Q: How can a binder hold a helical surface where oily side chains lie among charged ones that resist giving up their water? The target is an Smr domain-containing protein from a Planctomycetota bacterium.

Target: MARGKQDRPWEAQLRVDLHGKNRETAIWATKQAVFDARRRGFTRLEVIVGRGLGTQDGKAILKPVVEKWLHGPEARAAGVRDAQPGPGGGTFRVSVTPPERTVGGS

Starting 68-residue minibinder: NNLEIFLEYVEFLAKLLDNEKQRRLYALRFVKKNGITKKDVREGIRKAKRLGKTKLAKALEKVYAEMQ

Folding the sequences together gives this model.
């Protein structure tokens, strides 16, 4: 019986695709996606980095760089509450803190 | 509308990053991506000053100086 998928499936409210970007641009795009998610009141951000695993020598550069940022102090200050690998290893499922309650959700 | 979002983004960057050059580069990328004009940024500066947001105004002035 497939019960878990109906209860609370994780679904991105916003996605950022980092395929093909260099490291600097990928981090920039991730920061902007976190800002955008928070401004819109979204809490579920999917960051698409590509797997990089076994495809080419330099290919894994985005995944570890983005992962490091997502778990670092800058990301926490930006509002990242948690970041977990998504299915298939080419994405991160990022939880973003909503705006402060005193702002009324605006 | 994009100008209001941009002003919020500049304030977000100020809370996030201590490096002024990096903040300015990110702001410039936002400006280019979202079609924010030099005139829009000048209006943003005036709005920030009117609201007493001196840090925001100064950050916007540096963005303005680097546009074009």
């Amino acid at each position: 019986m497939a019960r878990g998928k109906q209860d609370r499936p994780w679904e991105a409210q916003l996605r950022v695709d980092l395929h093909g970007k260099n490291r600097e641009t990928a981090i920039w795009a991730t920061k902007q996606a976190v800002f955008d998610a928070r401004r819109r009141g979204f809490t579920r951000l999917e960051v698409i980095v590509g797997r990089g695993l076994g495809t080419q020598d330099g290919k894994a550069i985005l995944k570890p760089v983005v992962e490091k940022w997502l778990h670092g102090p800058e990301a926490r200050a930006a509002g990242v509450r948690d970041a977990q690998p998504g299915p298939g290893g080419g994405t991160f499922r990022v939880s973003v803190t909503p705006p402060e309650r005193t702002v009324g959700g605006s | 509308n994009n100008l209001e979002i941009f002003l919020e983004y500049v304030e977000f960057l100020a809370k996030l990053l201590d490096n002024e050059k990096q903040r300015r580069l990110y702001a410039l990328r936002f400006v280019k991506k979202n079609g924010i004009t030099k005139k829009d940024v000048r209006e943003g500066i005036r709005k920030a000053k009117r609201l007493g947001k001196t840090k925001l105004a100064k950050a916007l002035e540096k963005v303005y100086a680097e546009m074009q």

A: Each substitution in the binder is compared with the best design so far. All structures and binding effects here are computed, not measured.

Q: The start has no reliable placement on the target, so its loop residue L17 has no known partners. Would L to F at position 17 strengthen the grip?

A: No, the predicted grip weakens, and the substitution is dropped. The placement stays uncertain, so contacts offer no explanation.

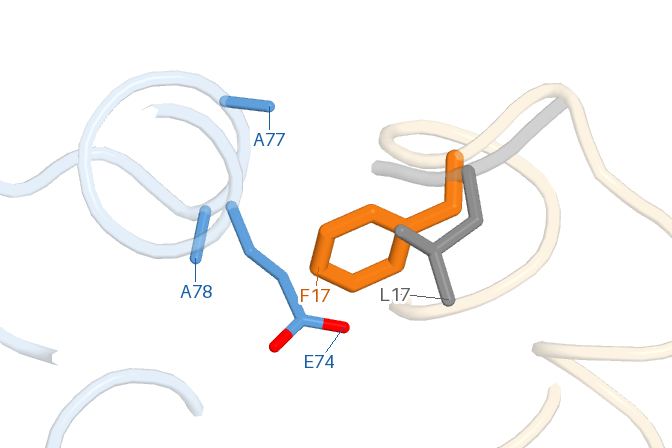
L to F at position 17 near target E74, A77 and A78, with the old binder laid onto the new pose (old side chain gray, new orange, target residues blue). Dashes in these pictures mark polar contacts in a single prediction; the text counts only contacts that most of the models share.

Q: Binder Y26, in helix 2, also lacks known partners. Does Y to D at position 26 leave binding intact?

A: Yes, and it greatly improves predicted binding, so it is kept. The binder now settles, with D26 resting against target W28, making a backbone hydrogen bond to it, and forming a salt bridge with target K31. That charge pairing probably helps anchor helix 2.

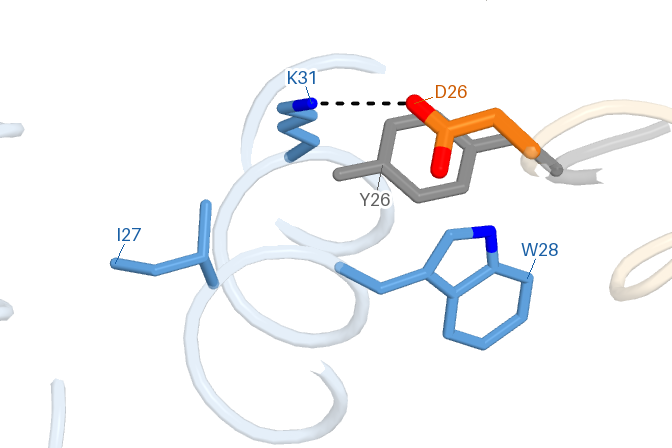
Y to D at position 26, with target I27, W28 and K31.

Q: Binder Y9, in helix 1, lies against target Q32 and F35 and hydrogen-bonds to Q32. Does Y to F at position 9 impair binding?

A: No, predicted binding improves greatly, and F9 is carried forward. It keeps both neighbors without the hydrogen bond, perhaps because this spot favors a wholly nonpolar ring. Contacts also shift elsewhere, with binder D18 reaching target K31 and E74.

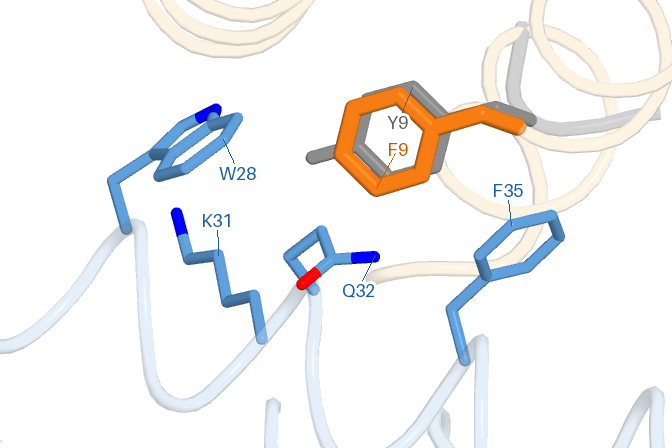
Y to F at position 9, with target W28, K31, Q32 and F35.

Q: In helix 1, I5 touches target F35 and R39, and F12 touches target F35 and A78. Do I to F at position 5 and F to I at position 12 make a better or a worse binder?

A: A far worse one in the prediction, with no dependable placement. Either substitution could be responsible, and neither is kept.

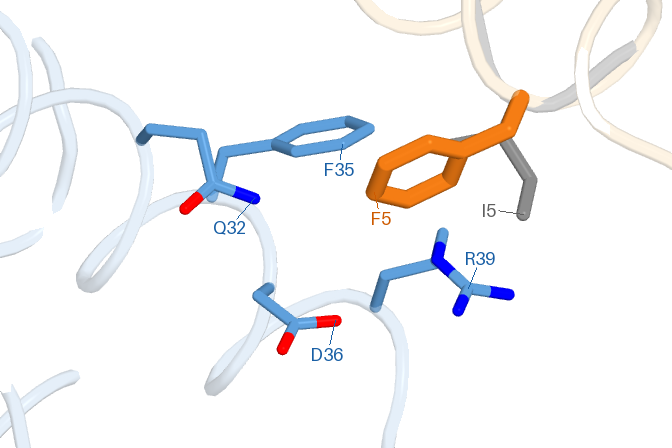
I to F at position 5, with the variant laid onto the earlier pose near target Q32, F35, D36 and R39.

Q: Binder F12 still meets target F35 and A78, while K33 in helix 2 leans on target W28. Is F to M at position 12, with K to I at position 33, neutral?

A: No, the pair is predicted to be highly detrimental and is discarded. The placement again becomes uncertain. Losing F12 is common to both rounds, which suggests a cause without isolating it.

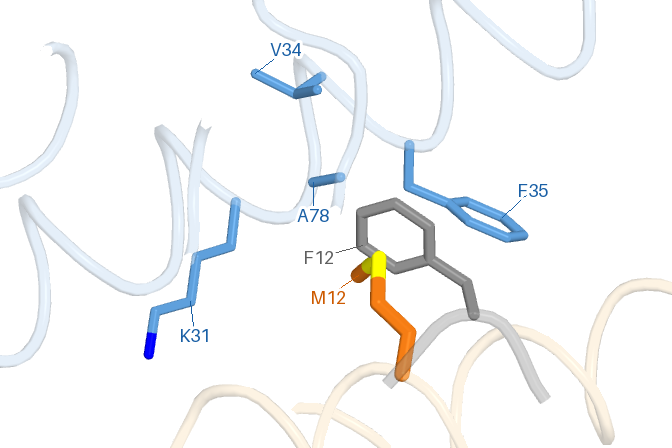
F to M at position 12, with target K31, V34, F35 and A78.

Q: Does F to Y at position 12 alone, beside target F35 and A78, undermine what the design does well?

A: Yes, severely in the model, so F12 stays. Y12 keeps those neighbors, touches target K31 and hydrogen-bonds to its backbone. That bond may not repay the cost of crowding a hydroxyl into an oily spot.

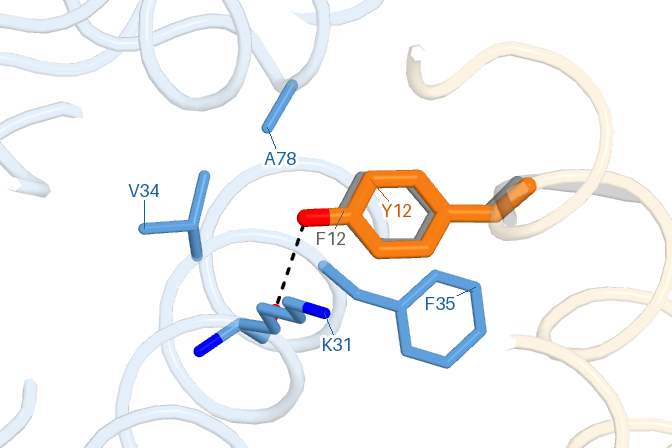
F to Y at position 12, with target K31, V34, F35 and A78.

Q: Binder R29, in helix 2, touches target E24 and W28 and forms a salt bridge with E24. Would R to F at position 29 strengthen the grip?

A: No, the predicted grip is much weaker, and R29 remains. F29 retains only W28, likely because a ring cannot replace arginine's polar reach.

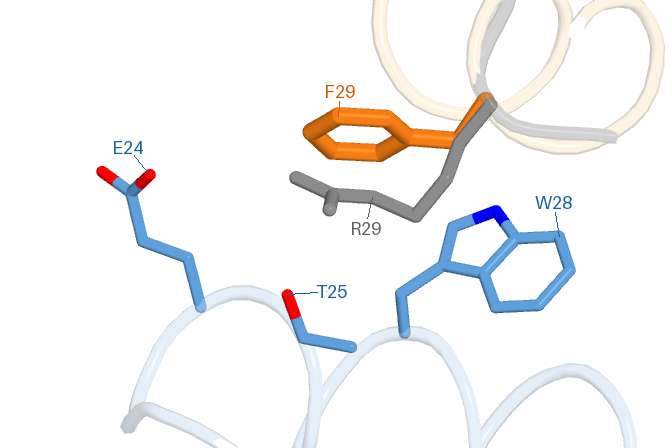
R to F at position 29, with target E24, T25 and W28.

Q: Binder E8, in helix 1, touches target F35, and F30, in helix 2, touches target W28. Do E to D at position 8 and F to H at position 30 leave binding intact?

A: Yes, predicted binding is essentially untouched, and the pair is not adopted. D8 still meets F35, while H30 trades W28 for a hydrogen bond to target Q32. Both positions may be tolerant, or the effects may cancel.

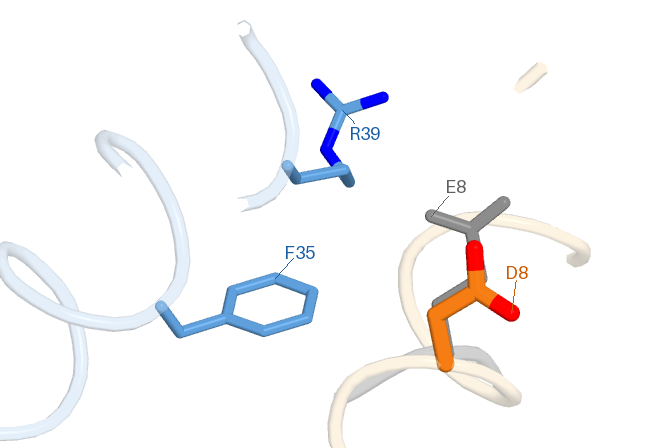
E to D at position 8, with target F35 and R39.

Q: Binder L16, in helix 1, contacts target K31, A77 and A78. Does L to A at position 16 impair binding?

A: No, computed binding holds about level, and L16 stays. A16 reaches only A78 and binder D18 loses its polar links, but binder F12 gains target V34, which may compensate.

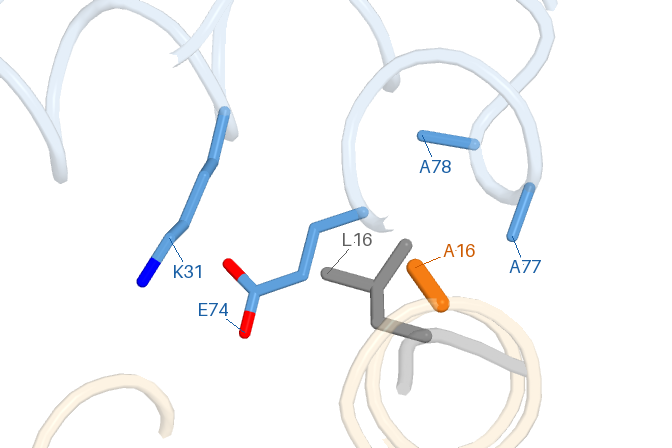
L to A at position 16, with target K31, E74, A77 and A78.

Q: Binder L17 now touches target P73, and F30 rests on target W28. Do L to S at position 17 and F to Y at position 30 make a better or a worse binder?

A: A better one by prediction, and both enter the best design so far. S17 meets target E74, Y30 keeps W28, and binder D18 loses its links to target K31 and E74. A small polar residue may suit the loop beside a glutamate, but neither substitution can take the credit alone.

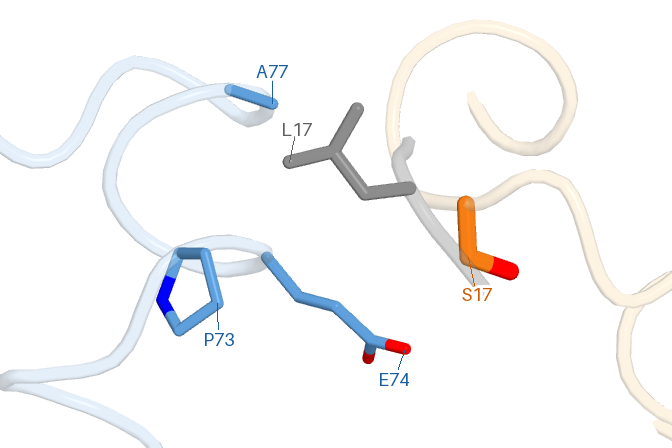
L to S at position 17, with target P73, E74 and A77.

Q: Binder F9 sits against target Q32 and F35. Is F to M at position 9 neutral?

A: No, it is strongly detrimental in the model, so F9 is retained. M9 has the same neighbors, though binder Y30 slips off target W28. A flexible chain presumably fills this space less well than a flat ring.

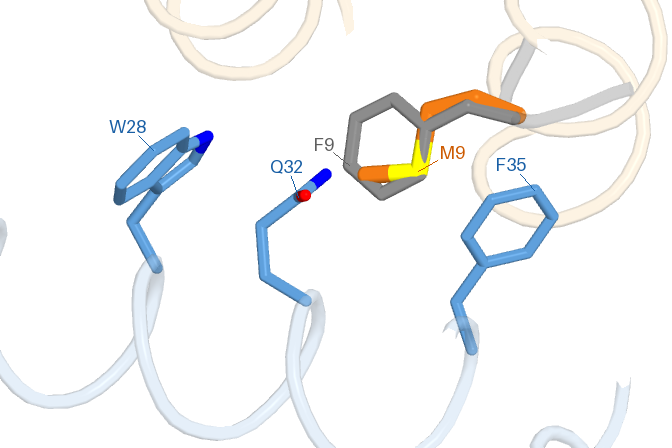
F to M at position 9, with target W28, Q32 and F35.

Q: Binder L16 now contacts target K31, E74 and A78. Does L to F at position 16 undermine the design?

A: Yes, predicted binding falls, and L16 stays. F16 keeps those contacts and adds target A77. Since alanine is tolerated earlier, the ring may simply be too bulky.

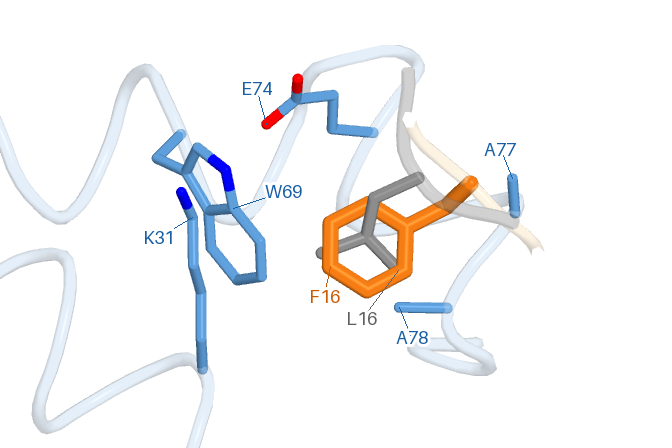
L to F at position 16, with target K31, W69, E74, A77 and A78.

Q: Binder N34, in helix 2, has no consistent partner. Would N to M at position 34 strengthen the grip?

A: No, predicted binding stays roughly where it is, and N34 remains. M34 only grazes target Q32, so it probably lies at the margin. Binder R29 regains a salt bridge with target E24, without evident benefit.

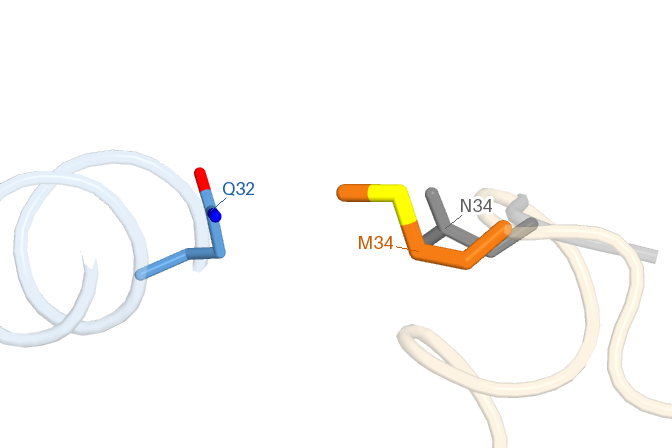
N to M at position 34, with target Q32.

Q: Binder D26 holds target W28 and K31. Does D to F at position 26 leave binding intact?

A: No, it badly impairs predicted binding and is rejected. F26 touches W28 but loses the hydrogen bond and salt bridge, and binder Y30 leaves W28. With tyrosine also faring poorly, this position appears to favor a small acid over a ring.

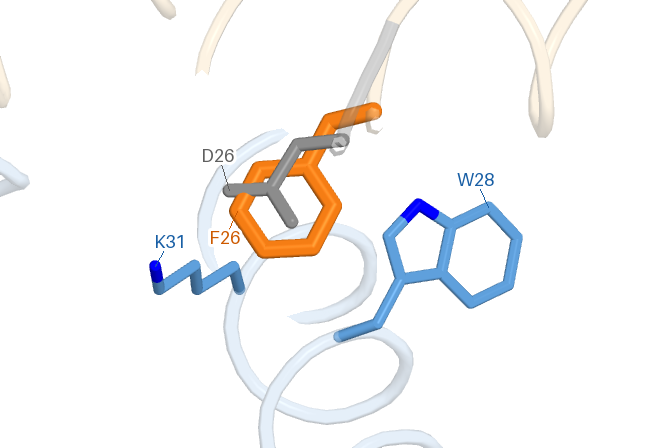
D to F at position 26, with target W28 and K31.

Q: Binder F12 currently nestles among target K31, F35 and A78. Does F to V at position 12 impair binding?

A: Yes, predicted binding is heavily impaired, so F12 stays. No trustworthy placement emerges, plausibly because valine is too short to span those residues.

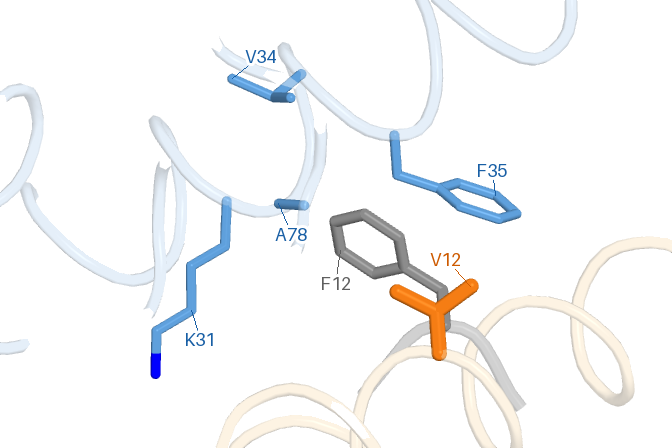
F to V at position 12, with target K31, V34, F35 and A78.

Q: Among the same neighbors, does F to H at position 12 make a better or a worse binder?

A: A much worse one, as modelled, and it is dropped. H12 keeps target F35 and A78 but loses K31. Taken with the other variants, this suggests that the spot needs both phenylalanine's shape and its nonpolar character.

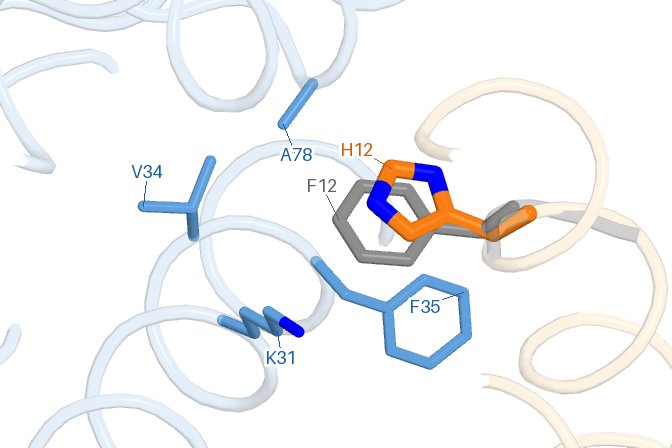
F to H at position 12, with target K31, V34, F35 and A78.

Q: Binder K33 leans on target W28. Is K to V at position 33 neutral?

A: Yes, predicted to be about neutral, and K33 remains. V33 also touches W28, so a hydrocarbon surface seems sufficient without the charge.

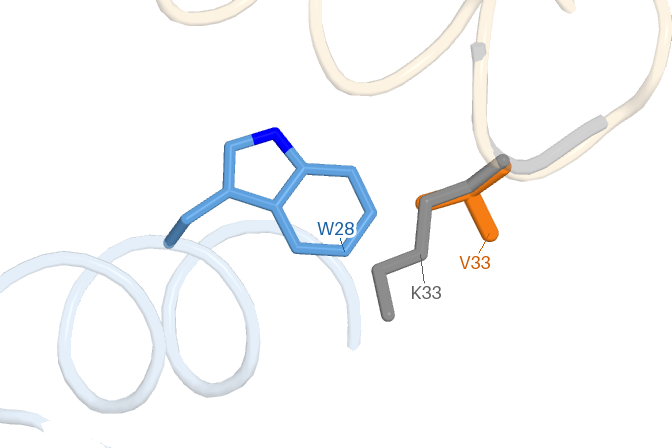
K to V at position 33, with target W28.

Q: Binder Y30 also rests on target W28. Does Y to L at position 30 undermine the design?

A: No, it keeps pace in the prediction, and Y30 stays. L30 maintains the contact, so a ring seems optional here.

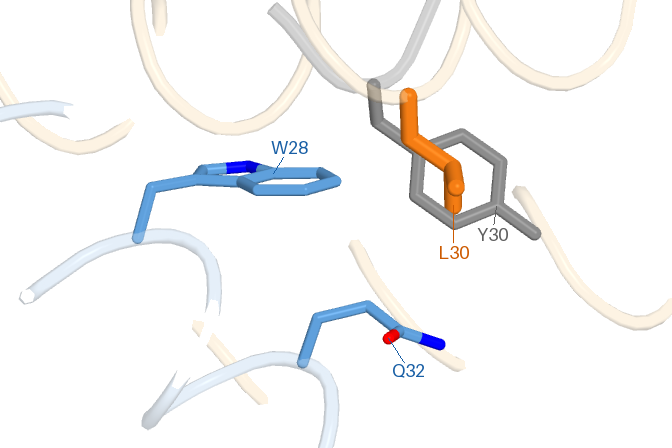
Y to L at position 30, with target W28 and Q32.

Q: Which design is best overall?

A: The one carrying F9, S17, D26 and Y30. It has a confidently modelled interface and far better predicted binding than the start.

Final sequence: NNLEIFLEFVEFLAKLSDNEKQRRLDALRYVKKNGITKKDVREGIRKAKRLGKTKLAKALEKVYAEMQ

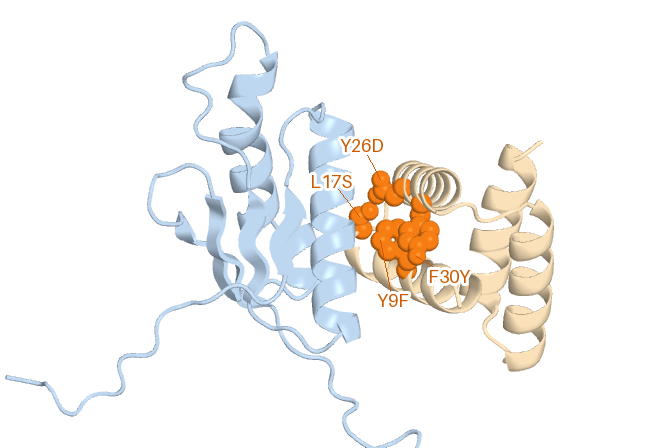
The final complex, with the target pale blue, the binder pale orange and side chains that differ from the start as orange spheres.

Q: What does this target want from a binder?

A: The predictions favor covering target F35 with helix 1 and target W28 with helix 2. On the binder, they favor phenylalanine at positions 9 and 12, aspartate at 26 to pair with target K31, and arginine at 29, which in the final model lies on target W28 and hydrogen-bonds to target T25. Binder I5 also covers target F35, though it is never tested alone, and S17 and Y30 are supported as a pair.

Binder positions 30, 33 and 34 look more forgiving, as does 16 if kept modest in size. The predictions argue against polar rings or non-aromatic side chains at 9 and 12, and against phenylalanine at 16, 17, 26 or 29. An extra contact or hydrogen bond seems worth little if the side chain fits its surroundings poorly.